The starting design is an 86-residue minibinder, modelled with one helix and a neighbouring strand lying against a VOC family protein from the Telluria group.

Target sequence: MQLIPTVYFPGFCDEAIAFYQSLPGCELLFVRRIGDCIDPSQIQPGTEQKILRAALRFGPSVVYMSDGHGAAAASFQGFSLSVTLPSVAQAERVIAALADGGKVLLPPRPTGWAGTLGVLLDRFGVHWTVEATG

Starting binder sequence: GIRYYLEVTTEEKKVVLDFQAPNKAQAKKRVETKVAVVRALRRNGSKIKSIRLIVRKGDGKPKVYDIKVDGSLEEIEKELKRYVLQ

Computed backbone of the complex, before any changes:
Amino acid sequence: MQLIPTVYFPGFCDEAIAFYQSLPGCELLFVRRIGDCIDPSQIQPGTEQKILRAALRFGPSVVYMSDGHGAAAASFQGFSLSVTLPSVAQAERVIAALADGGKVLLPPRPTGWAGTLGVLLDRFGVHWTVEATG
Amino acid sequence: GIRYYLEVTTEEKKVVLDFQAPNKAQAKKRVETKVAVVRALRRNGSKIKSIRLIVRKGDGKPKVYDIKVDGSLEEIEKELKRYVLQ
């Protein structure tokens, strides 16, 4: 049994996967578009290029990203994404990259359990916590 | 149809972004969206070694275009748009 979250970026999932792929430690595994995966008779015209599912790997973990299944607007309320890096330098690099076009909410600083911790809102409005284990 | 792949290779990894373009207006928008990855890579300190546009028309051999890696984003975008709209 494996739990994999899906984050919805309605109408801008292509922009999201392009941005997240630029991050250190992030890799695009696959993209499944409606036009490539769905019986042509079942496809609503004009949706062929929408992303049904993209899989991104962040270190050992996978997150799915999608344009979604309808007219739903983007919502990033009620969740955040947390990543850990093996060094302060790597964590600070990831914080700076994620915050480009966004906003640092808590500047990176040492804690009692982490070599550094920072909190930010990225350019899409996704909330992130980034920590260094060392 | 025609499928496009933007391949950006850094010292650390290879980033591949696909797209299709049914008309010129959509082709321009697709290129602008994909070129943003170059800006993101540069800003996070990645060293880009190559940028390639791969164009596949049906089952034939793909055409591969090497794009300048040291140009401005505007120059890279213009070069890509030239090949996408052929």

The binder's first helix runs along the target helix bearing Glu15, Ala18 and Ser22 and reaches toward target Arg93 and Asp100. Its second strand sits beside target Ala18 and Gln21. All structures and binding effects here are computed estimates that would need confirming by experiment. Each step changes the best binder so far, the incumbent, and is judged against it.

The first step combines p.Lys13Tyr, p.Gln20Asn and p.Lys34Asn. Loop residue Lys13 hydrogen-bonds to the target backbone at Gln21, Leu23 and Cys26, Gln20 rests on target Gln49, and Lys34 pairs with target Asp14. The predicted call: far worse. No reliable pose emerges. Tyrosine cannot reproduce an amine's bonds to several carbonyls, though the lost salt bridge may also matter.

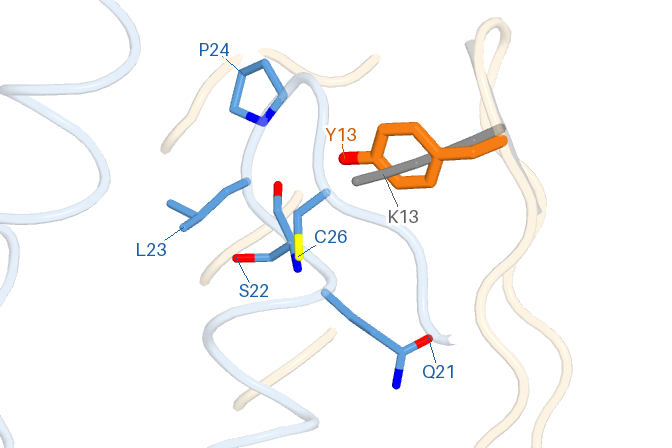
Binder p.Lys13Tyr on the earlier pose near target Gln21, Leu23 and Cys26, with the old side chain gray, the new one orange and target residues blue. Dashes in these pictures mark polar contacts in a single prediction; some don't hold up in repeat predictions, and the text doesn't count them.

Step two makes p.Ala40Ser and p.Ser46Asp. Helical Ala40 grazes target Phe19 and Ser22, and loop residue Ser46 grazes target Arg93. The modelled verdict is beneficial, and this becomes the incumbent. Both contacts stay faint, with Ser40 also nearing target Arg123, while binder Asn44 now packs on target Ala97. An acid near Arg93 may help, but the contacts explain little.

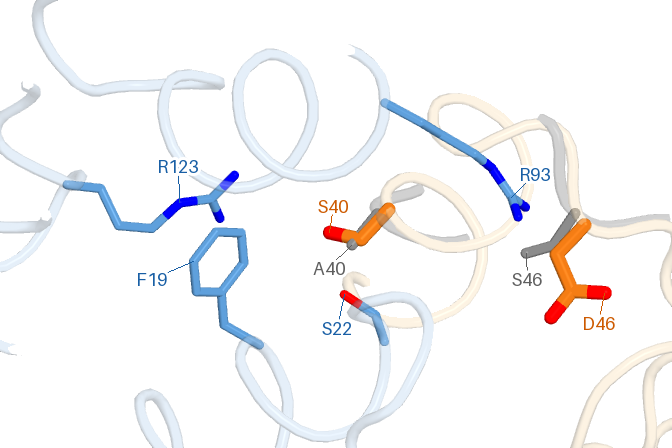
Binder p.Ala40Ser and p.Ser46Asp with target Phe19, Ser22, Arg93 and Arg123.

Next come p.Arg30Lys, p.Asn44Tyr and p.Asp46Asn. Arg30 and Asp46 only brush target Gln49 and Arg93, respectively, whereas Asn44 hydrogen-bonds to target Ser22 and Arg93 and touches Ala97. The variant is predicted to bind far less strongly than the incumbent. Its placement is uncertain, and the cause could be tyrosine's fit, the lost acid or the lost guanidinium.

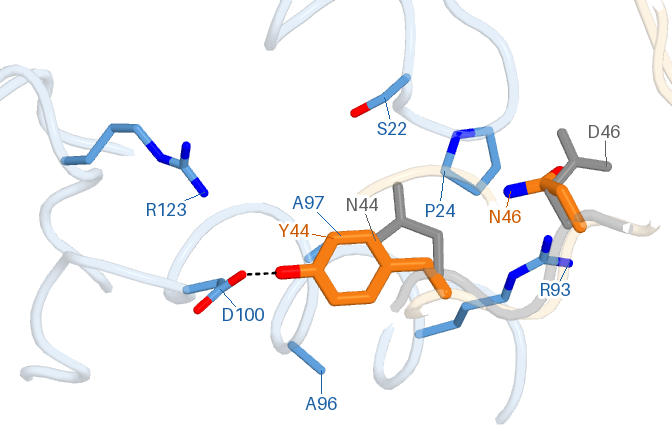
Binder p.Asn44Tyr and p.Asp46Asn near target Ser22, Pro24, Arg93 and Ala97.

Step four pairs p.Asp18Arg with p.Asn44Phe. Asp18, on the second strand, holds target Arg33 through a salt bridge and a backbone hydrogen bond, and Asn44 has the contacts just described. With both in place, the binder is expected to fall far short of the incumbent. The pose shifts. Phe44 packs on target Leu23, Pro24, Arg93, Val94 and Ala97, but Arg18, though bonded to target Gln49, faces the like charge of Arg33. Repulsion plausibly contributes, and binder Arg3 and Glu12 lose their salt bridges too.

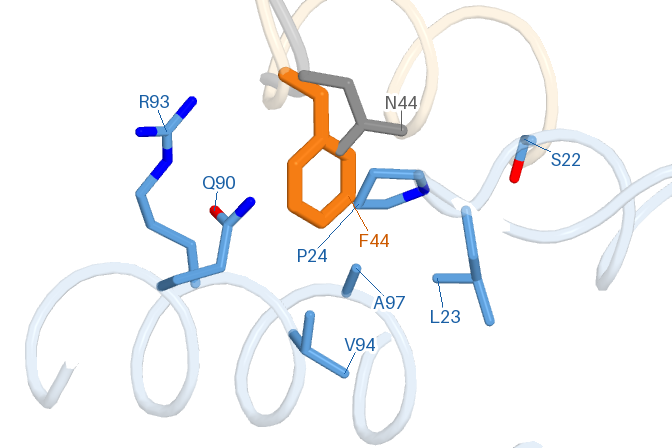
Binder p.Asn44Phe, with the old binder laid onto the new pose, among target Leu23, Pro24, Arg93, Val94 and Ala97.

Step five brings p.Val16Thr, p.Gln20Met and p.Asn44Arg. Val16 bonds through its backbone to target Gln21, Gln20 lies on target Gln49, and Asn44 spans target Ser22 and Arg93. When these are modelled, the complex is greatly destabilized, with no dependable pose. Arginine may suit a largely nonpolar patch beside Arg93 poorly, although nothing isolates it.

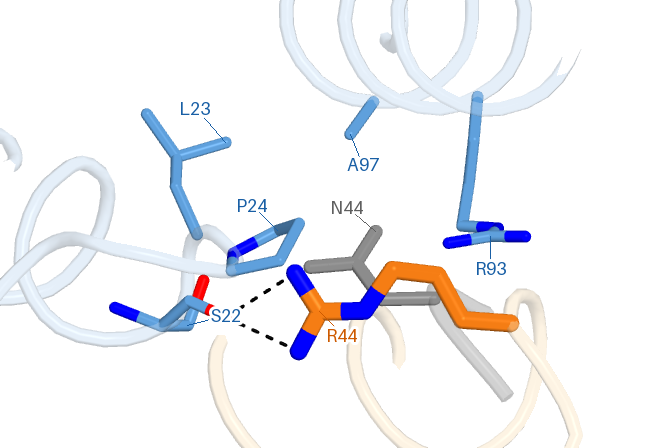
Binder p.Asn44Arg near target Ser22, Pro24, Arg93 and Ala97.

In step six the changes are p.Arg3Asn, p.Lys34Asn and p.Ser40Tyr. Arg3, on the first strand, pairs with target Asp36, Lys34 pairs with target Asp14, and Ser40 lightly meets target Phe19, Ser22 and Arg123. The computed call: far worse. The binder finds no settled position, perhaps because it gives up salt bridges while forcing a ring into a tight space.

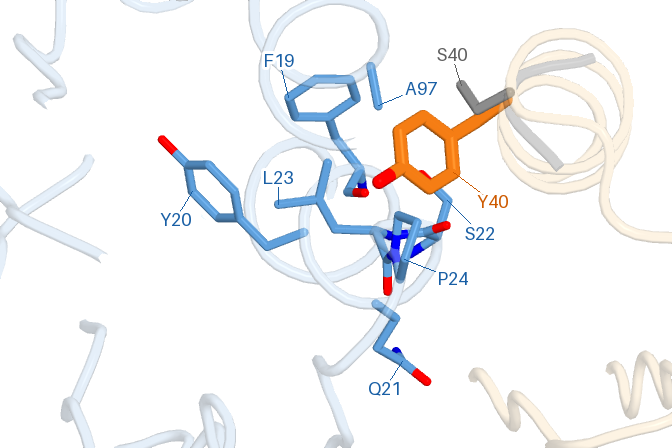
Binder p.Ser40Tyr on the earlier pose, near target Phe19, Ser22 and Leu23.

Step seven tries p.Arg3Leu, p.Glu12Asn and p.Gln20Met, replacing the partners of target Asp36, Arg93 and Gln49, respectively. The predicted verdict is strongly detrimental, and no pose can be trusted. Neutral side chains cannot keep the ion pairs of Arg3 and Glu12, which may matter in this incumbent.

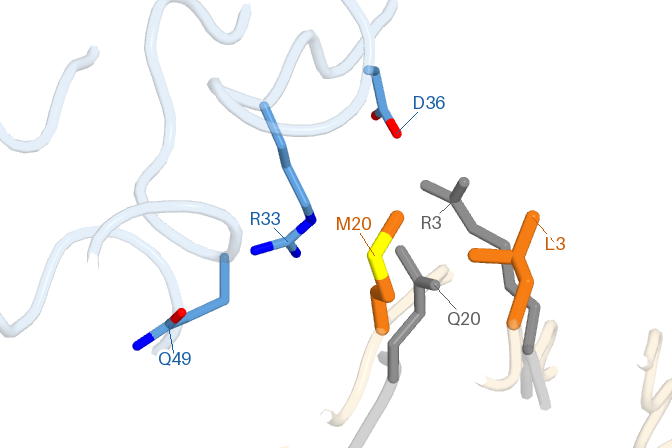
Binder p.Gln20Met and p.Arg3Leu with target Arg33, Asp36 and Gln49.

Step eight alters the helix with p.Lys29Arg, p.Arg39Lys and p.Arg43Leu. Lys29 has no steady partner, Arg39 sits near the like charge of target Arg123, and Arg43 pairs with target Asp100. In the model, this variant binds more strongly than the incumbent and replaces it. Arg29 forms a salt bridge with target Glu15 and bonds to the backbone of Gly11. Lys39 takes over target Asp100, and Leu43 packs on target Ala97. Binder Arg30 also reaches Glu15, and Ser40 bonds to target Ser22. Better charge matching along the helix seems to outweigh the loss of the Arg3 and Glu12 salt bridges.

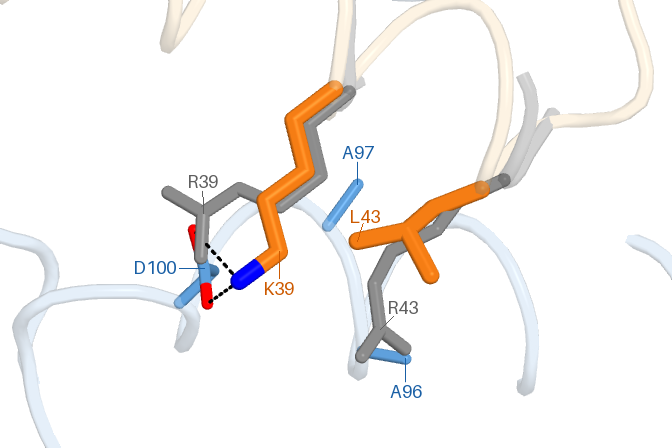
Binder p.Arg43Leu and p.Arg39Lys, with the old binder laid onto the new pose, beside target Ala96, Ala97 and Asp100.

Step nine joins p.Asp18Arg and p.Ser40Asn. Asp18 pairs with target Arg33, and Ser40 bonds to target Ser22. With these in place, the binder is predicted to underperform the incumbent. Asn40 keeps that bond and adds packing, while Arg18 again meets Arg33 and binder Lys13 loses its bonds to target Leu23 and Cys26. The charge reversal is the likelier cause.

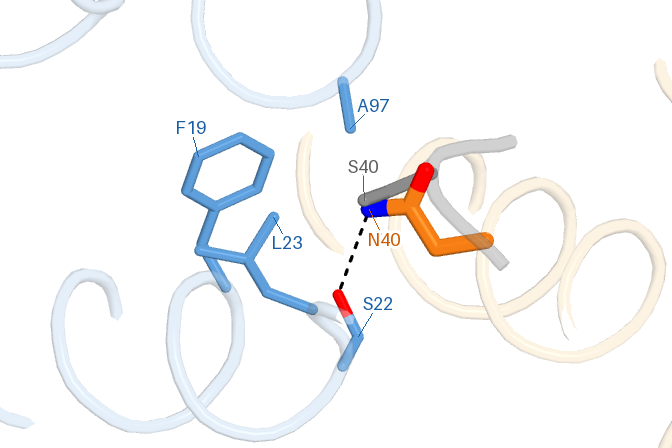
Binder p.Ser40Asn with target Phe19, Ser22, Leu23 and Ala97.

Step ten makes p.Arg29Tyr, p.Arg30Lys and p.Val37Ile. Both arginines pair with target Glu15, Arg29 also bonds to target Gly11, and Val37 rests on target Ala18. The modelled complex is sharply destabilized and has no clear pose. This acidic site probably favors arginine's charge and broad hydrogen bonding, though isoleucine could also crowd the helix.

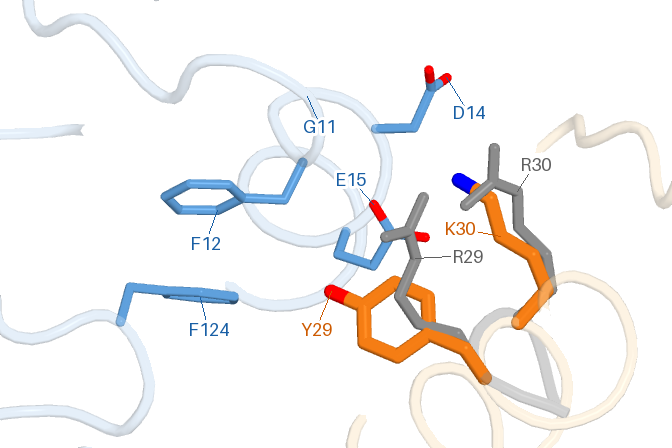
Binder p.Arg29Tyr and p.Arg30Lys on the earlier pose, near target Gly11, Asp14, Glu15 and Phe124.

Then come p.Lys13Phe, p.Arg30His and p.Leu41Ser. Lys13 bonds to the target backbone, Arg30 pairs with target Glu15, and Leu41 covers target Ser22. The predicted call: far worse. No convincing pose remains. Each change could cost something, since phenylalanine donates no side-chain hydrogen bonds, histidine is mostly neutral and serine offers little packing.

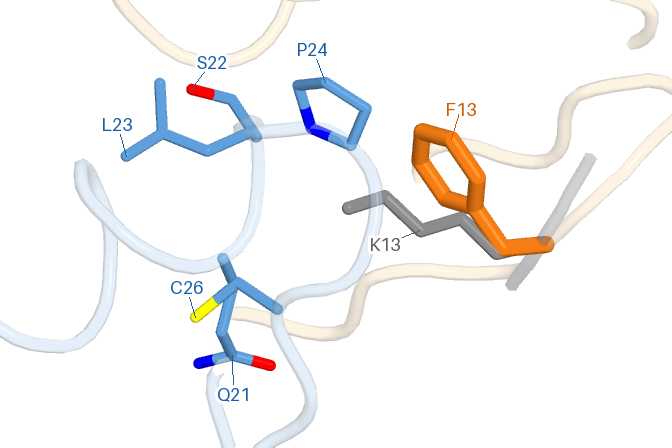
Binder p.Lys13Phe on the earlier pose, near target Gln21, Leu23 and Cys26.

Step twelve uses p.Val15Ile, p.Gln20Asp and p.Lys39Arg. Strand residue Val15 packs on target Gln21, Gln20 touches target Gln49, and Lys39 pairs with target Asp100. The computed verdict is heavily detrimental, with the placement unresolved. Two of the changes are conservative, and the contacts do not identify a cause.

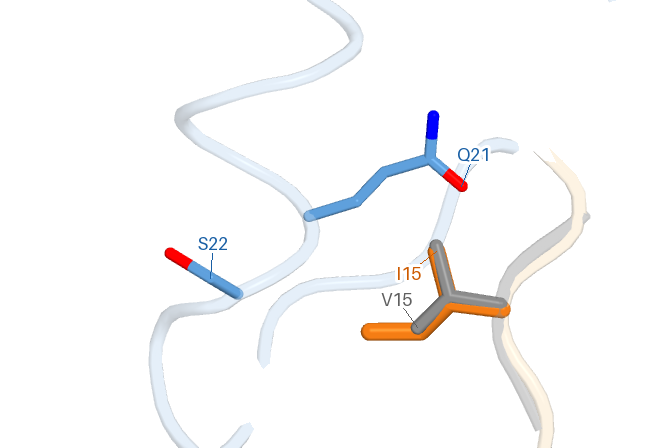
Binder p.Val15Ile on the earlier pose, beside target Gln21 and Ser22.

Step thirteen couples p.Glu11Pro and p.Leu17Met. Glu11 lies in a loop without steady target contact, and Leu17 packs from the strand onto target Ala18. The variant is expected to bind much less strongly than the incumbent. Met17 still touches Ala18 and Pro11 has no steady partner, so contacts do not account for the drop. Proline may strain the loop that carries Lys13.

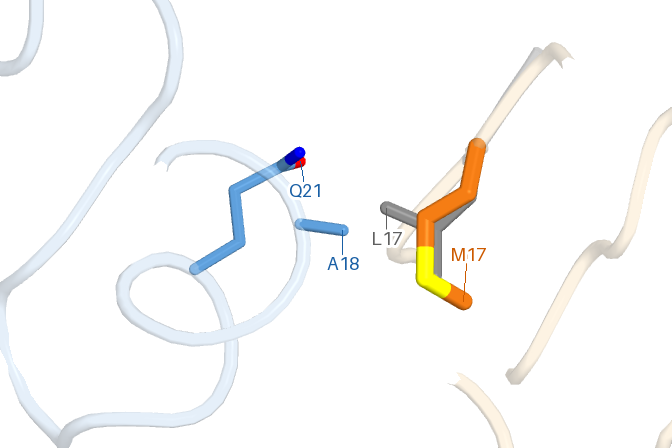
Binder p.Leu17Met with target Ala18 and Gln21.

Step fourteen introduces p.Lys13Gln, p.Gln20Ala and p.Thr33Gln. Lys13 holds the target backbone, Gln20 meets target Gln49, and helical Thr33 packs on target Glu15. With these in place, the modelled binder trails the incumbent badly and lacks a reliable pose. Glutamine can donate hydrogen bonds, but may lack the reach and charge needed at binder position 13.

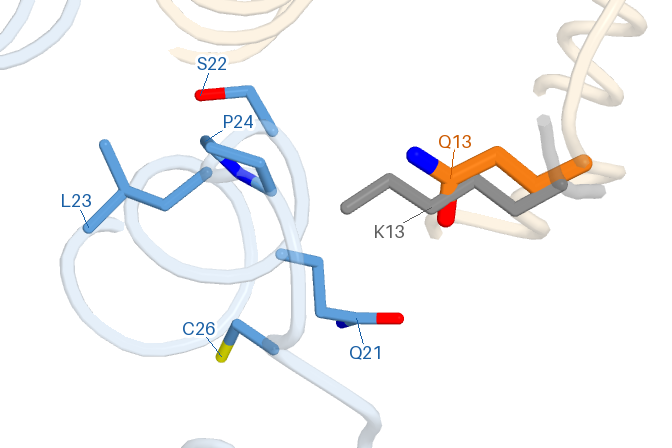
Binder p.Lys13Gln on the earlier pose, near target Gln21, Leu23 and Cys26.

Step fifteen applies p.Lys13Val, p.Thr33Met and p.Ser40His, replacing residues that engage the target's backbone, Glu15 and Ser22, respectively. When these are modelled, the complex is severely destabilized and its geometry is uncertain. Valine cannot make lysine's bonds, and the larger helix residues may crowd the interface.

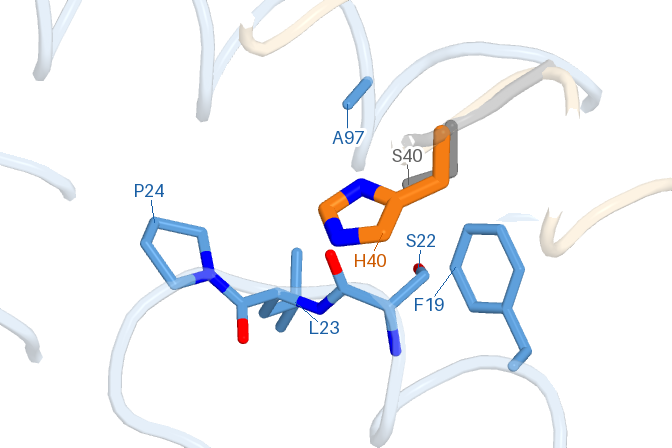
Binder p.Ser40His on the earlier pose, near target Phe19, Ser22 and Leu23.

Step sixteen combines p.Glu32Ser, p.Ser40Asn and p.Asn44Phe. Helical Glu32 has no steady partner, Ser40 bonds to target Ser22, and Asn44 touches target Pro24 and bonds to Arg93. The predicted call: better, making this the incumbent. Ser32 hydrogen-bonds to target Arg123, Asn40 bonds to and packs on Ser22, and Phe44 covers target Pro24, Arg93, Val94 and Ala97. Added nonpolar burial and hydrogen bonding plausibly offset the lost contacts of binder Asp18 and Gln20. Asn40 and Phe44 each fared poorly alongside p.Asp18Arg, which casts suspicion on that change, though no single change earns the credit here.

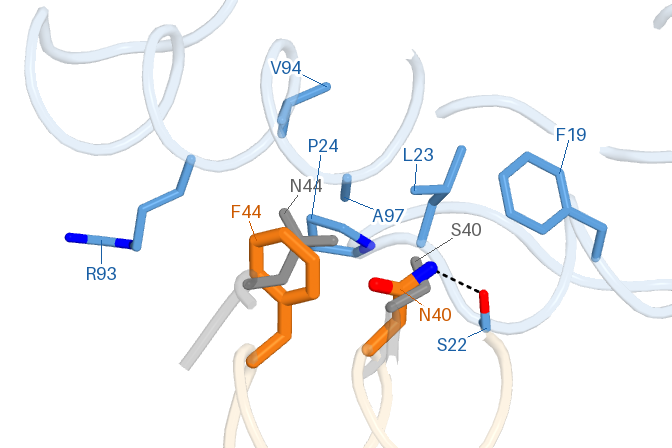
Binder p.Asn44Phe and p.Ser40Asn with target Ser22, Pro24, Arg93, Val94 and Ala97.

Step seventeen makes p.Val15Ile, p.Asp18Arg and p.Asp46Ala. Val15 packs on target Ala18 and Gln21, Asp18 now lies near the like charge of target Asp14, and Asp46 has no steady contact. The modelled verdict is detrimental. Ile15 keeps the same partners and Ala46 gains none. Arg18 touches Asp14 but again approaches target Arg33, while binder Arg30 loses its salt bridge to Asp14. The arginine may once more be unsettling its neighbours.

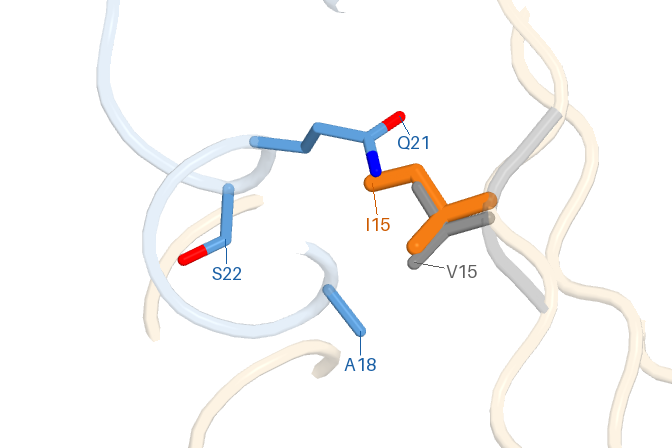
Binder p.Val15Ile with target Ala18, Gln21 and Ser22.

The best design overall comes from step sixteen and is predicted to be far better than the start, with a confidently modelled interface. It carries p.Lys29Arg, p.Glu32Ser, p.Arg39Lys, p.Ala40Asn, p.Arg43Leu, p.Asn44Phe and p.Ser46Asp.

Final binder sequence: GIRYYLEVTTEEKKVVLDFQAPNKAQAKRRVSTKVAVVKNLRLFGDKIKSIRLIVRKGDGKPKVYDIKVDGSLEEIEKELKRYVLQ

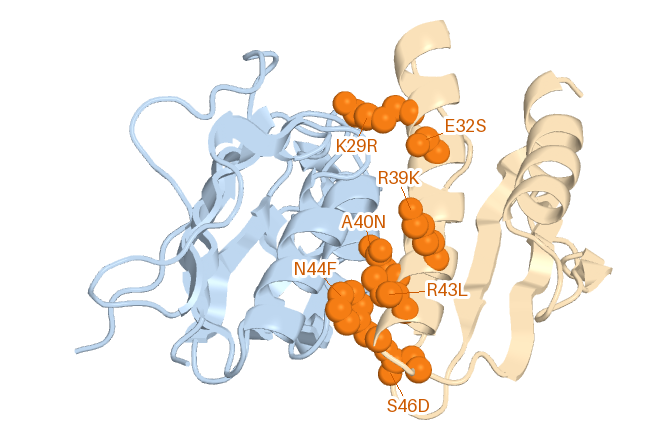
The whole final complex, with the target pale blue, the binder pale orange and side chains that differ from the start as orange spheres.

For this target, the predictions favor a helix matched to each patch it crosses. Binder arginines at 29 and 30 serve the acidic site around target Asp14 and Glu15, small hydroxyl side chains at 32 and 33 bond to target Arg123, and Lys39 pairs with target Asp100. A compact polar residue at 40, flanked by Val37 and Leu41, meets target Ser22, and Phe44 covers the patch around target Pro24, Val94 and Ala97. Beside the helix, binder Val15 and Leu17 pack on target Ala18, while Lys13 bonds to the target backbone.

The predictions disfavor replacing binder Lys13 or Arg30, putting arginine at 18, rings at 40, or tyrosine or arginine at 44, and combining Pro11 with Met17. Every variant that changed binder Gln20 also lost its pose, although that residue's contact is absent from the best design. Because changes always came in groups, these preferences remain inferences about each position.